A minibinder against a DSBA-like thioredoxin domain-containing protein

The target is a DSBA-like thioredoxin domain-containing protein from Alphaproteobacteria.

Target sequence: MELGFVNNQMNKRILEVFTDYVCPWCYLGDSRVKKIKKKFKIDIQLIHFPLHPETPTEGKTLLELFGSNQDDIDQKNERMKALMLNEGLPYNARTHTYNSRLAQEIGAWAQSIDNNTSIHDNFFEAYFVKGLNVGLESVILDVVSKSGLDPEEARNVIKNRLFMKNIDEDWNKSRTYGVTGVPTYVYQKQSIVGAQPLENLVEFLNHFDVPNR

Starting binder sequence: GMAPLIALTRKMNELFAKAASDPNAQFSIQVDQTRNPDGTTTYVFRALRPGDPDPNAALYTMTAVYDPRTRRARVVLRDARGRVLERESFRIR

Co-folded model of the target and the binder:
């Protein structure tokens, strides 16, 4: 017996995707989620996840993050680049991780305005392609502008932390769902994990009889 | 179908949280799935340091072999050194 929602929730078809903009496996999986959105009558709701919540504003080098040496970091970057290129995604070697908290708040704001917002893709690209510190207001506002949204409204969201509670709730949801890592895909309280091949995401939604568009 | 991957994801979350001894533990998760010649499927779930792209650097690895004929999964949890932390066997419905 599956643990399901009350029946009146079954007319809302929402795939929850636990993710963080600084997670390489989440970036890899994002292209497949976009294909799922086009194929199925389903909405995508990103649930932001605290991958590196203690990262300072200036970020951390990957050497610090992994307690490692440059040869190991170079190999990690080369391995990930090969995976991204095989998926058709651009990717440049990373040197740092950054704090994604404010980007997450802005992502939630943008999603509240436009369910089809491009901002999530633009945050992934800002970090994984351009190597930018997505924890900085200036970078976030540039991403907002690139996404066709008003940077002065975004500045107000950041200044007054208008979406702080939304991200607090997202971070707490990983605990209440028992999600220990990202990416995780949840539909009707059942989940699969990892950057799944497209065919597995398709089969997951077919398992629940989600109709095609 | 997807019943094994769904059940094993739940088991993974249970075992990785237990192994970390931290209900707030956060990982990057990588999964491999291989159909074996005997008709079983092997799933390998890897708990990686947050943001680590390297599957060979897993902090914990949960390996599961699922047999669709019996609907049973045999699960082994290992630490980074390959030491067995947990073994389980259970039926997937």
């Amino acid at each position: 017996m599956e643990l399901g929602f009350v029946n009146n929730q079954m007319n809302k078809r929402i795939l929850e995707v636990f993710t963080d903009y600084v997670c390489p496996w989440c970036y890899l999986g994002d292209s497949r989620v976009k294909k799922i959105k086009k194929k199925f009558k389903i909405d995508i709701q990103l649930i932001h996840f605290p991958l590196h919540p203690e990262t300072p504003t200036e970020g951390k080098t990957l050497l610090e993050l992994f307690g490692s040496n440059q040869d190991d970091i170079d190999q990690k970057n080369e391995r990930m680049k090969a995976l991204m290129l095989n998926e058709g995604l651009p990717y440049n070697a990373r040197t740092h991780t950054y704090n994604s908290r404010l980007a997450q708040e802005i992502g939630a704001w943008a999603q509240s305005i436009d369910n089809n917002t491009s901002i999530h893709d633009n945050f992934f690209e800002a970090y994984f392609v351009k190597g930018l510190n997505v924890g900085l207001e200036s970078v976030i506002l540039d991403v907002v502008s690139k996404s066709g949204l008003d940077p002065e409204e975004a500045r107000n969201v950041i200044k007054n932390r208008l979406f702080m509670k939304n991200i607090d709730e997202d971070w707490n949801k990983s605990r209440t769902y028992g999600v220990t890592g990202v990416p995780t895909y949840v539909y009707q309280k059942q989940s699969i994990v990892g950057a799944q091949p497209l065919e597995n995401l398709v089969e997951f939604l077919n398992h629940f009889d989600v109709p095609n568009r | 179908g997807m019943a094994p991957l769904i059940a094993l994801t739940r088991k993974m979350n249970e075992l990785f949280a237990k192994a970390a001894s931290d209900p707030n533990a956060q990982f990057s998760i990588q999964v491999d799935q291989t159909r074996n010649p005997d008709g079983t499927t092997t799933y390998v779930f890897r708990a990686l340091r947050p943001g680590d792209p390297d599957p060979n650097a897993a902090l914990y690895t949960m390996t599961a072999v699922y047999d669709p004929r019996t609907r049973r999964a045999r699960v082994v949890l290992r630490d980074a050194r390959g030491r067995v932390l947990e073994r389980e066997s259970f039926r997937i419905r």

All structures here are computed, and every statement about binding is inferred from them, with nothing measured.

Round 1 makes Phe27Asp, Ser28Glu and Ile29Arg, where a binder loop enters the first strand, and predicted binding is essentially unchanged. Glu28 rests against target Cys23, Pro24, Trp25 and Leu51, and Arg29 hydrogen-bonds to target Thr180. However, binder positions 13 and 27 stop packing against Thr180, so gains and losses may cancel. The backbone hydrogen bonds from positions 27 and 29 survive. The starting design remains the incumbent, the best so far.

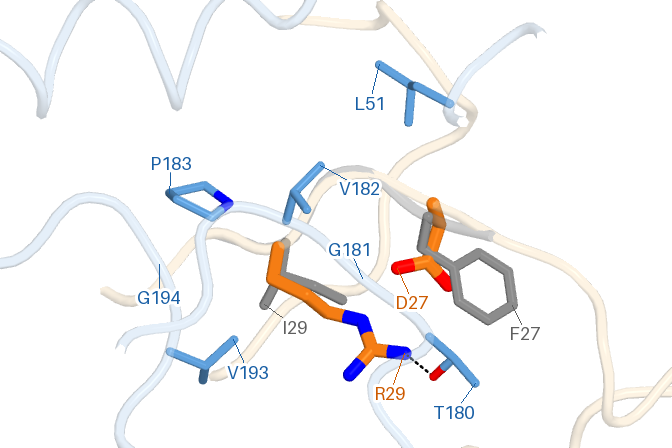
Ile29Arg and Phe27Asp beside target Thr180, Val182 and Val193, with old side chains gray, new ones orange and target residues blue. In every panel, a dashed line is a polar contact in that particular model; only those that persist from model to model count as bonds in the text.

Round 2 puts Gly51Ile, Pro53Trp and Asp54Glu in the loop after the binder's second strand, with a neutral predicted effect. Ile51 meets target Leu62, Leu65 and Phe66, and Trp53 extends to target Pro24 and Trp25. The loop also loses hydrogen bonds to target Trp25, His52 and Arg94, which may offset the added nonpolar contact. The incumbent stays.

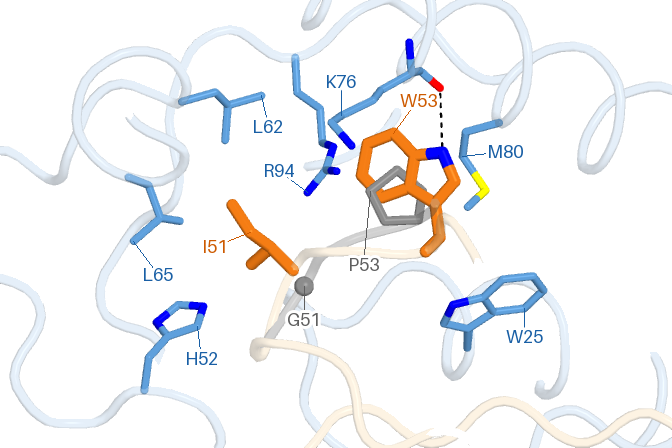
Pro53Trp and Gly51Ile among target Trp25, Leu62, Leu65, Lys76 and Met80.

In round 3, Met2Trp and Arg10Asn in the binder's first helix and Val31Ile in its first strand are predicted to weaken binding. Met2 lies against target Ile192, Glu203, Phe204 and His207, whereas the rigid tryptophan reaches only His207. Position 31 shifts from target Val193 to Gln196, and binder Ile29 loses its backbone bond to target Val182. The larger side chains may unseat the binder, though none is tested alone. All three substitutions are dropped.

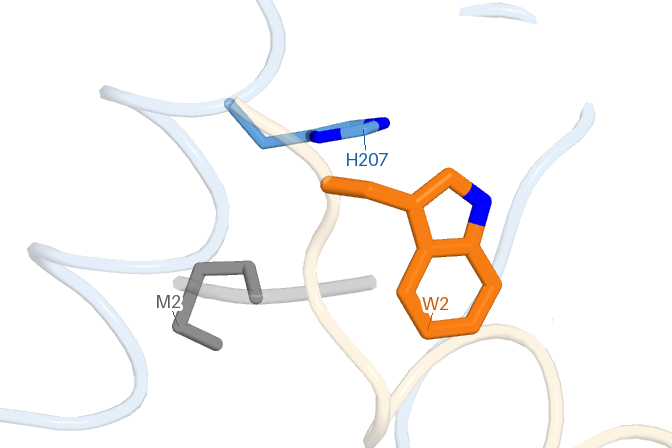
Met2Trp near target His207, with the old binder laid onto the new pose.

Round 4 tries Arg49Lys in the binder loop after the second strand, and expected affinity stays level. Both long, positive side chains lie against target Phe66. Lysine adds a hydrogen bond to that residue's backbone without evident benefit, so arginine remains.

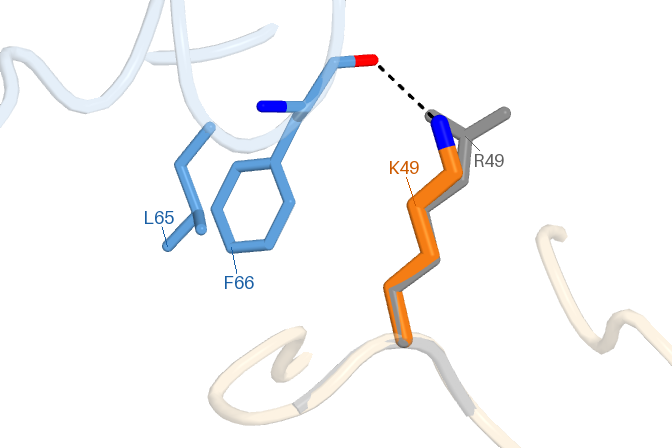
Arg49Lys beside target Leu65 and Phe66.

Round 5 makes Pro53Met in the same loop, and the design is predicted to bind more tightly. Methionine keeps proline's contacts with target Lys76 and Met80 and also reaches Pro24, while binder Asp54 settles against Lys76. A flexible, nonpolar chain plausibly fills this space better in this version of the loop. The design becomes the incumbent.

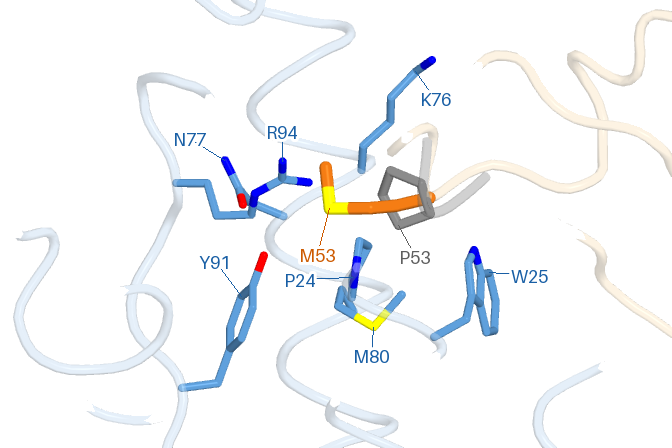
Pro53Met among target Pro24, Trp25, Lys76 and Met80.

Round 6 combines the loop substitutions Phe27Asp, Arg49Asp and Met53Pro, and the predicted effect is negative. Asp27 loses the backbone bond to target Thr180, Asp49 only grazes target Phe66, and proline gives up target Pro24. Undoing the previous gain may be enough to explain the result, but the contributions cannot be separated. The incumbent keeps Met53.

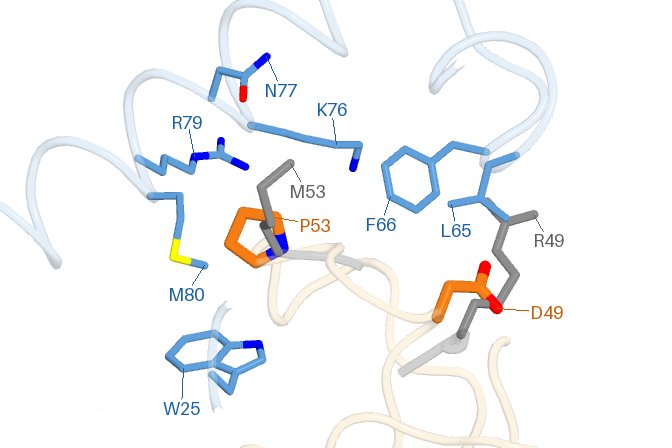
Met53Pro and Arg49Asp near target Leu65, Phe66, Lys76 and Met80.

In round 7, Leu5Phe in the helix, with Phe27Tyr and Asp54Ser in the loops, is expected to reduce affinity sharply. Phe5 adds contact with target Asn200 and Glu203, but binder Met2 leaves target Ile192 and binder Asn13 loses its bond to the target Thr180 backbone. Tyr27 loses the backbone bond to target Val182, while Ser54 still touches target Lys76. Disturbed seating of the helix and the backbone pairing is a likely cause, and the set is discarded.

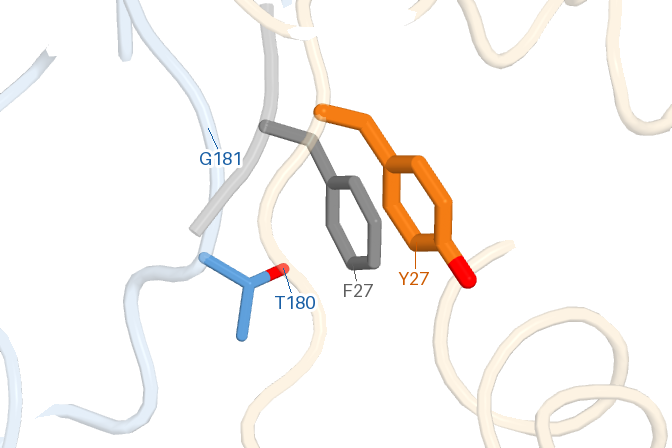
Phe27Tyr beside target Thr180 and Gly181.

Round 8 tests Phe27Asn alone, with no appreciable change in predicted binding. Asparagine keeps the backbone bonds to target Thr180 and Val182, and trades the ring's packing for another hydrogen bond to Thr180. This suggests that binder position 27 works mainly through its backbone. Phenylalanine is retained.

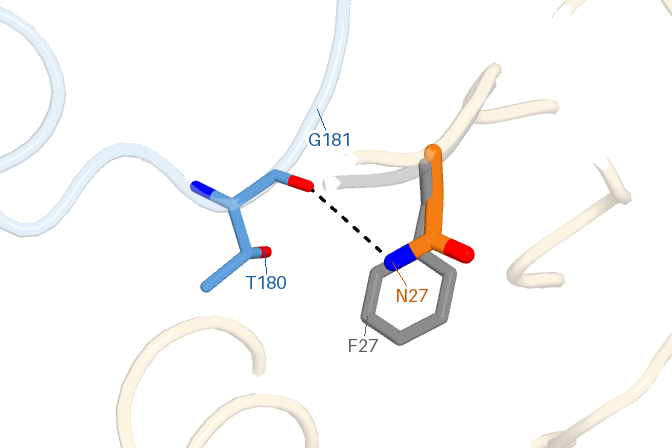
Phe27Asn beside target Thr180 and Gly181.

Round 9 makes Phe45Leu in the binder's second strand, which is predicted to weaken binding. The phenyl ring rests on target Val193, which the smaller leucine scarcely reaches. New hydrogen bonds from binder Thr9 and Asn13 to the target backbone do not compensate, so covering this valine appears to matter. Phe45 stays.

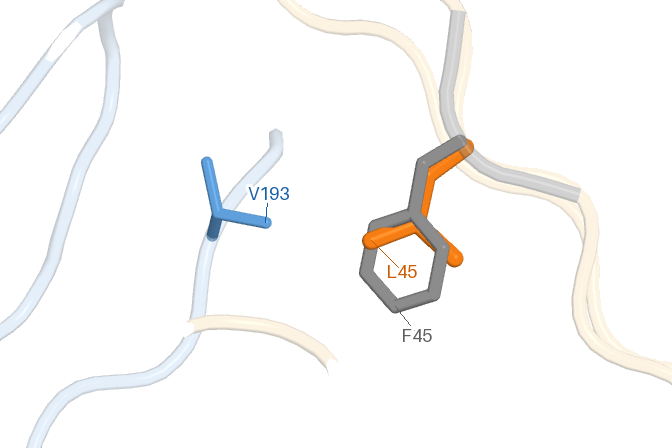
Phe45Leu next to target Val193.

In round 10, Gln26His, in the loop before the binder's first strand, is expected to enhance affinity. Histidine keeps glutamine's contacts with target Phe49 and Pro50 and adds a hydrogen bond to that proline's backbone. A flat, polar ring may suit a site that offers both packing and a backbone partner. Although hydrogen bonds to target Phe66 and His52 lapse elsewhere, this design becomes the incumbent.

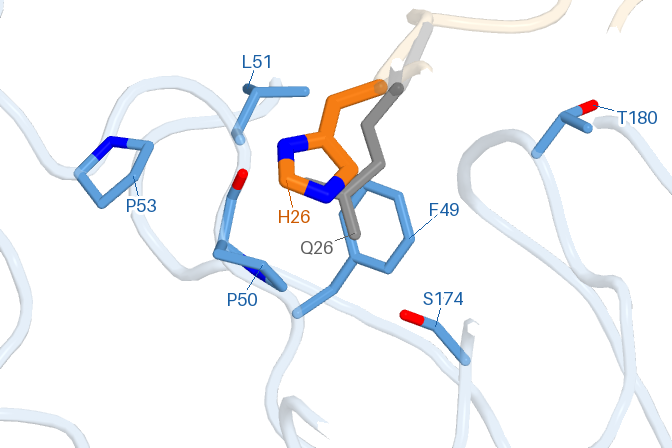
Gln26His among target Phe49, Pro50, Leu51 and Pro53.

Round 11 brings Asn24Ile and Ala25Thr to that loop and Leu48Phe to the second strand, and the design is predicted to bind much more weakly. Ile24 loses a faint contact with target Arg175, Thr25 gains packing against target Thr180, and Phe48 stays on target Trp25. Binder Asp52 loses its hydrogen bond to Trp25, but that also happens in round 2 without net cost. The contacts do not explain so large a fall, and the incumbent stands.

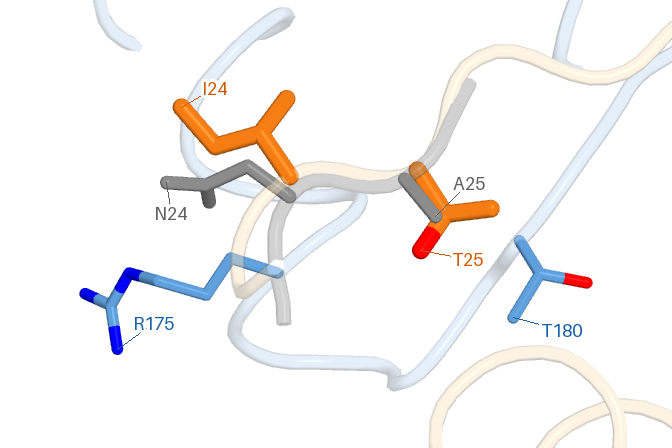
Ala25Thr and Asn24Ile near target Arg175 and Thr180.

Round 12 joins Ser28Ala and Gln30Met in the first strand with Arg49His, and the predicted effect is negative. Ala28, like serine, makes only glancing contact, Met30 remains on target Trp25, and His49 engages target Leu65 as well as Phe66. Binder Leu48 and Pro55 come away from Trp25, which may contribute, though no single cause is clear. None of the three is kept.

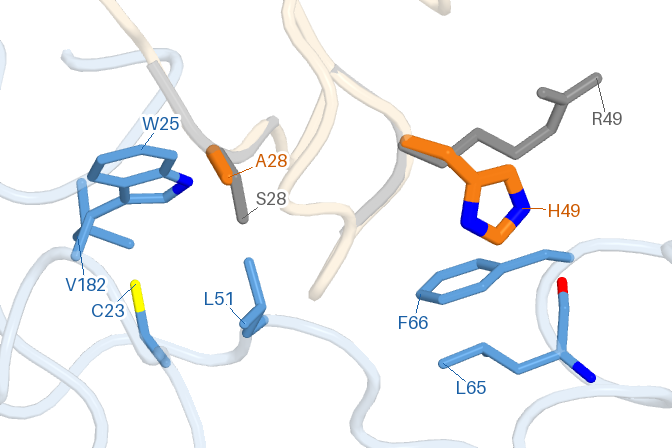
Ser28Ala and Arg49His near target Cys23, Trp25, Leu65 and Phe66.

In round 13, Leu5Met in the helix, with Ala25Lys and Pro50Ile in the loops, is predicted to weaken binding greatly. Each new residue keeps its predecessor's partners, Ile50 lying on target Leu51 and His52. Nearby, binder Met53 moves from target Lys76 toward Trp25 and Leu83, and binder Leu48 and Asp52 lose contacts with Trp25. The branched isoleucine may reshape this loop, but its effect is not isolated. The incumbent is unchanged.

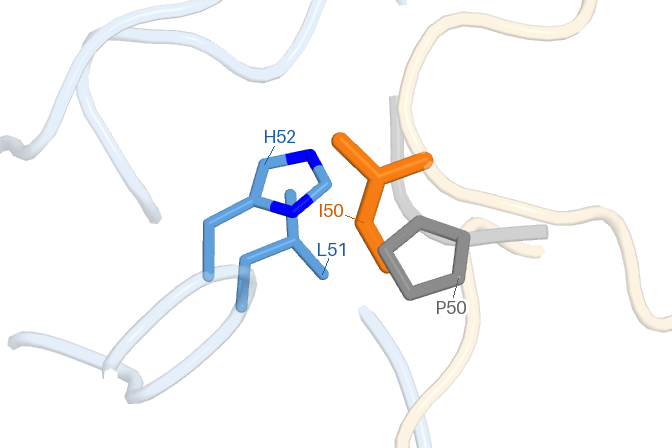
Pro50Ile beside target Leu51 and His52.

Round 14 makes the loop substitutions Ala25Pro, Pro50Gly and Met53Pro, which together are predicted to strengthen binding. Pro25 sits against target Thr180, binder Asn24 engages target Ser174 and Arg175, and binder His26 gains target Leu51. Gly50 only brushes the target, and the restored Pro53 touches target Lys76, Arg79 and Met80. Proline at 25 may steady one loop while glycine relaxes the other, though neither can be credited alone. All three pass into the new incumbent.

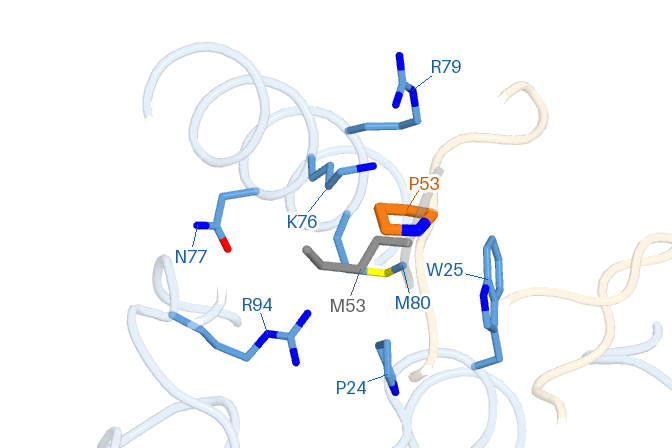
Met53Pro among target Pro24, Lys76, Arg79 and Met80.

Round 15 tries Arg49Val, and expected affinity is about the same. In this incumbent the loop arginine only skims target Leu65 and Phe66, as does valine, so there is apparently little to lose or gain. Arginine stays.

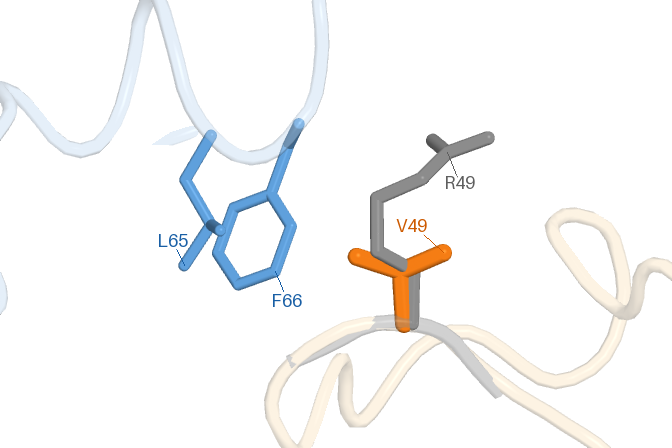
Arg49Val beside target Leu65 and Phe66.

The best design is that of round 14, which differs from the start by Ala25Pro, Gln26His and Pro50Gly. Its interface is modelled with confidence, and it is predicted to bind far more tightly than the starting binder.

Final binder sequence: GMAPLIALTRKMNELFAKAASDPNPHFSIQVDQTRNPDGTTTYVFRALRGGDPDPNAALYTMTAVYDPRTRRARVVLRDARGRVLERESFRIR

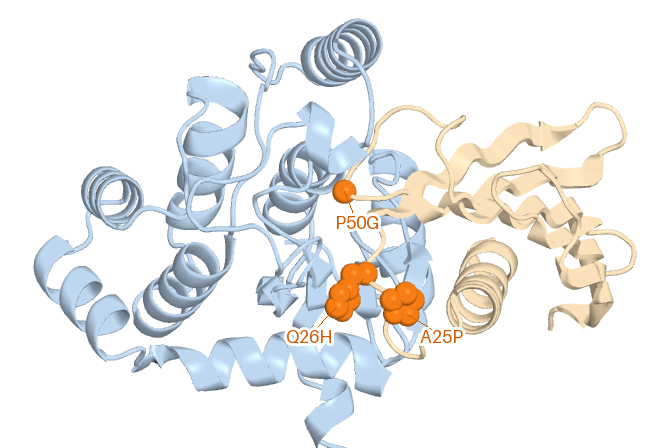
The final complex, with the target pale blue, the binder pale orange and side chains that differ from the start as orange spheres.

The predictions favor a binder whose backbone at positions 27 and 29 pairs with target Thr180 and Val182. The side chains there can vary, but every variant that loses one of these bonds is predicted to bind more weakly. Beside this pairing, nonpolar binder residues Met2, Leu5, Ile6, Met12, Val31 and Phe45 cover the patch formed by target Ile192, Val193 and Phe204, and position 45 prefers phenylalanine to leucine.

In the binder's loops, the predictions favor histidine at 26 against target Phe49 and Pro50 and, as a combination, proline at 25 and 53 with glycine at 50. Methionine at 53 helps when position 50 is proline, but the best design does without it, and position 49 tolerates lysine or valine. Bulky aromatics at 2 and 5, tyrosine at 27 and isoleucine at 24 or 50 are best avoided, although each is tested only alongside other substitutions.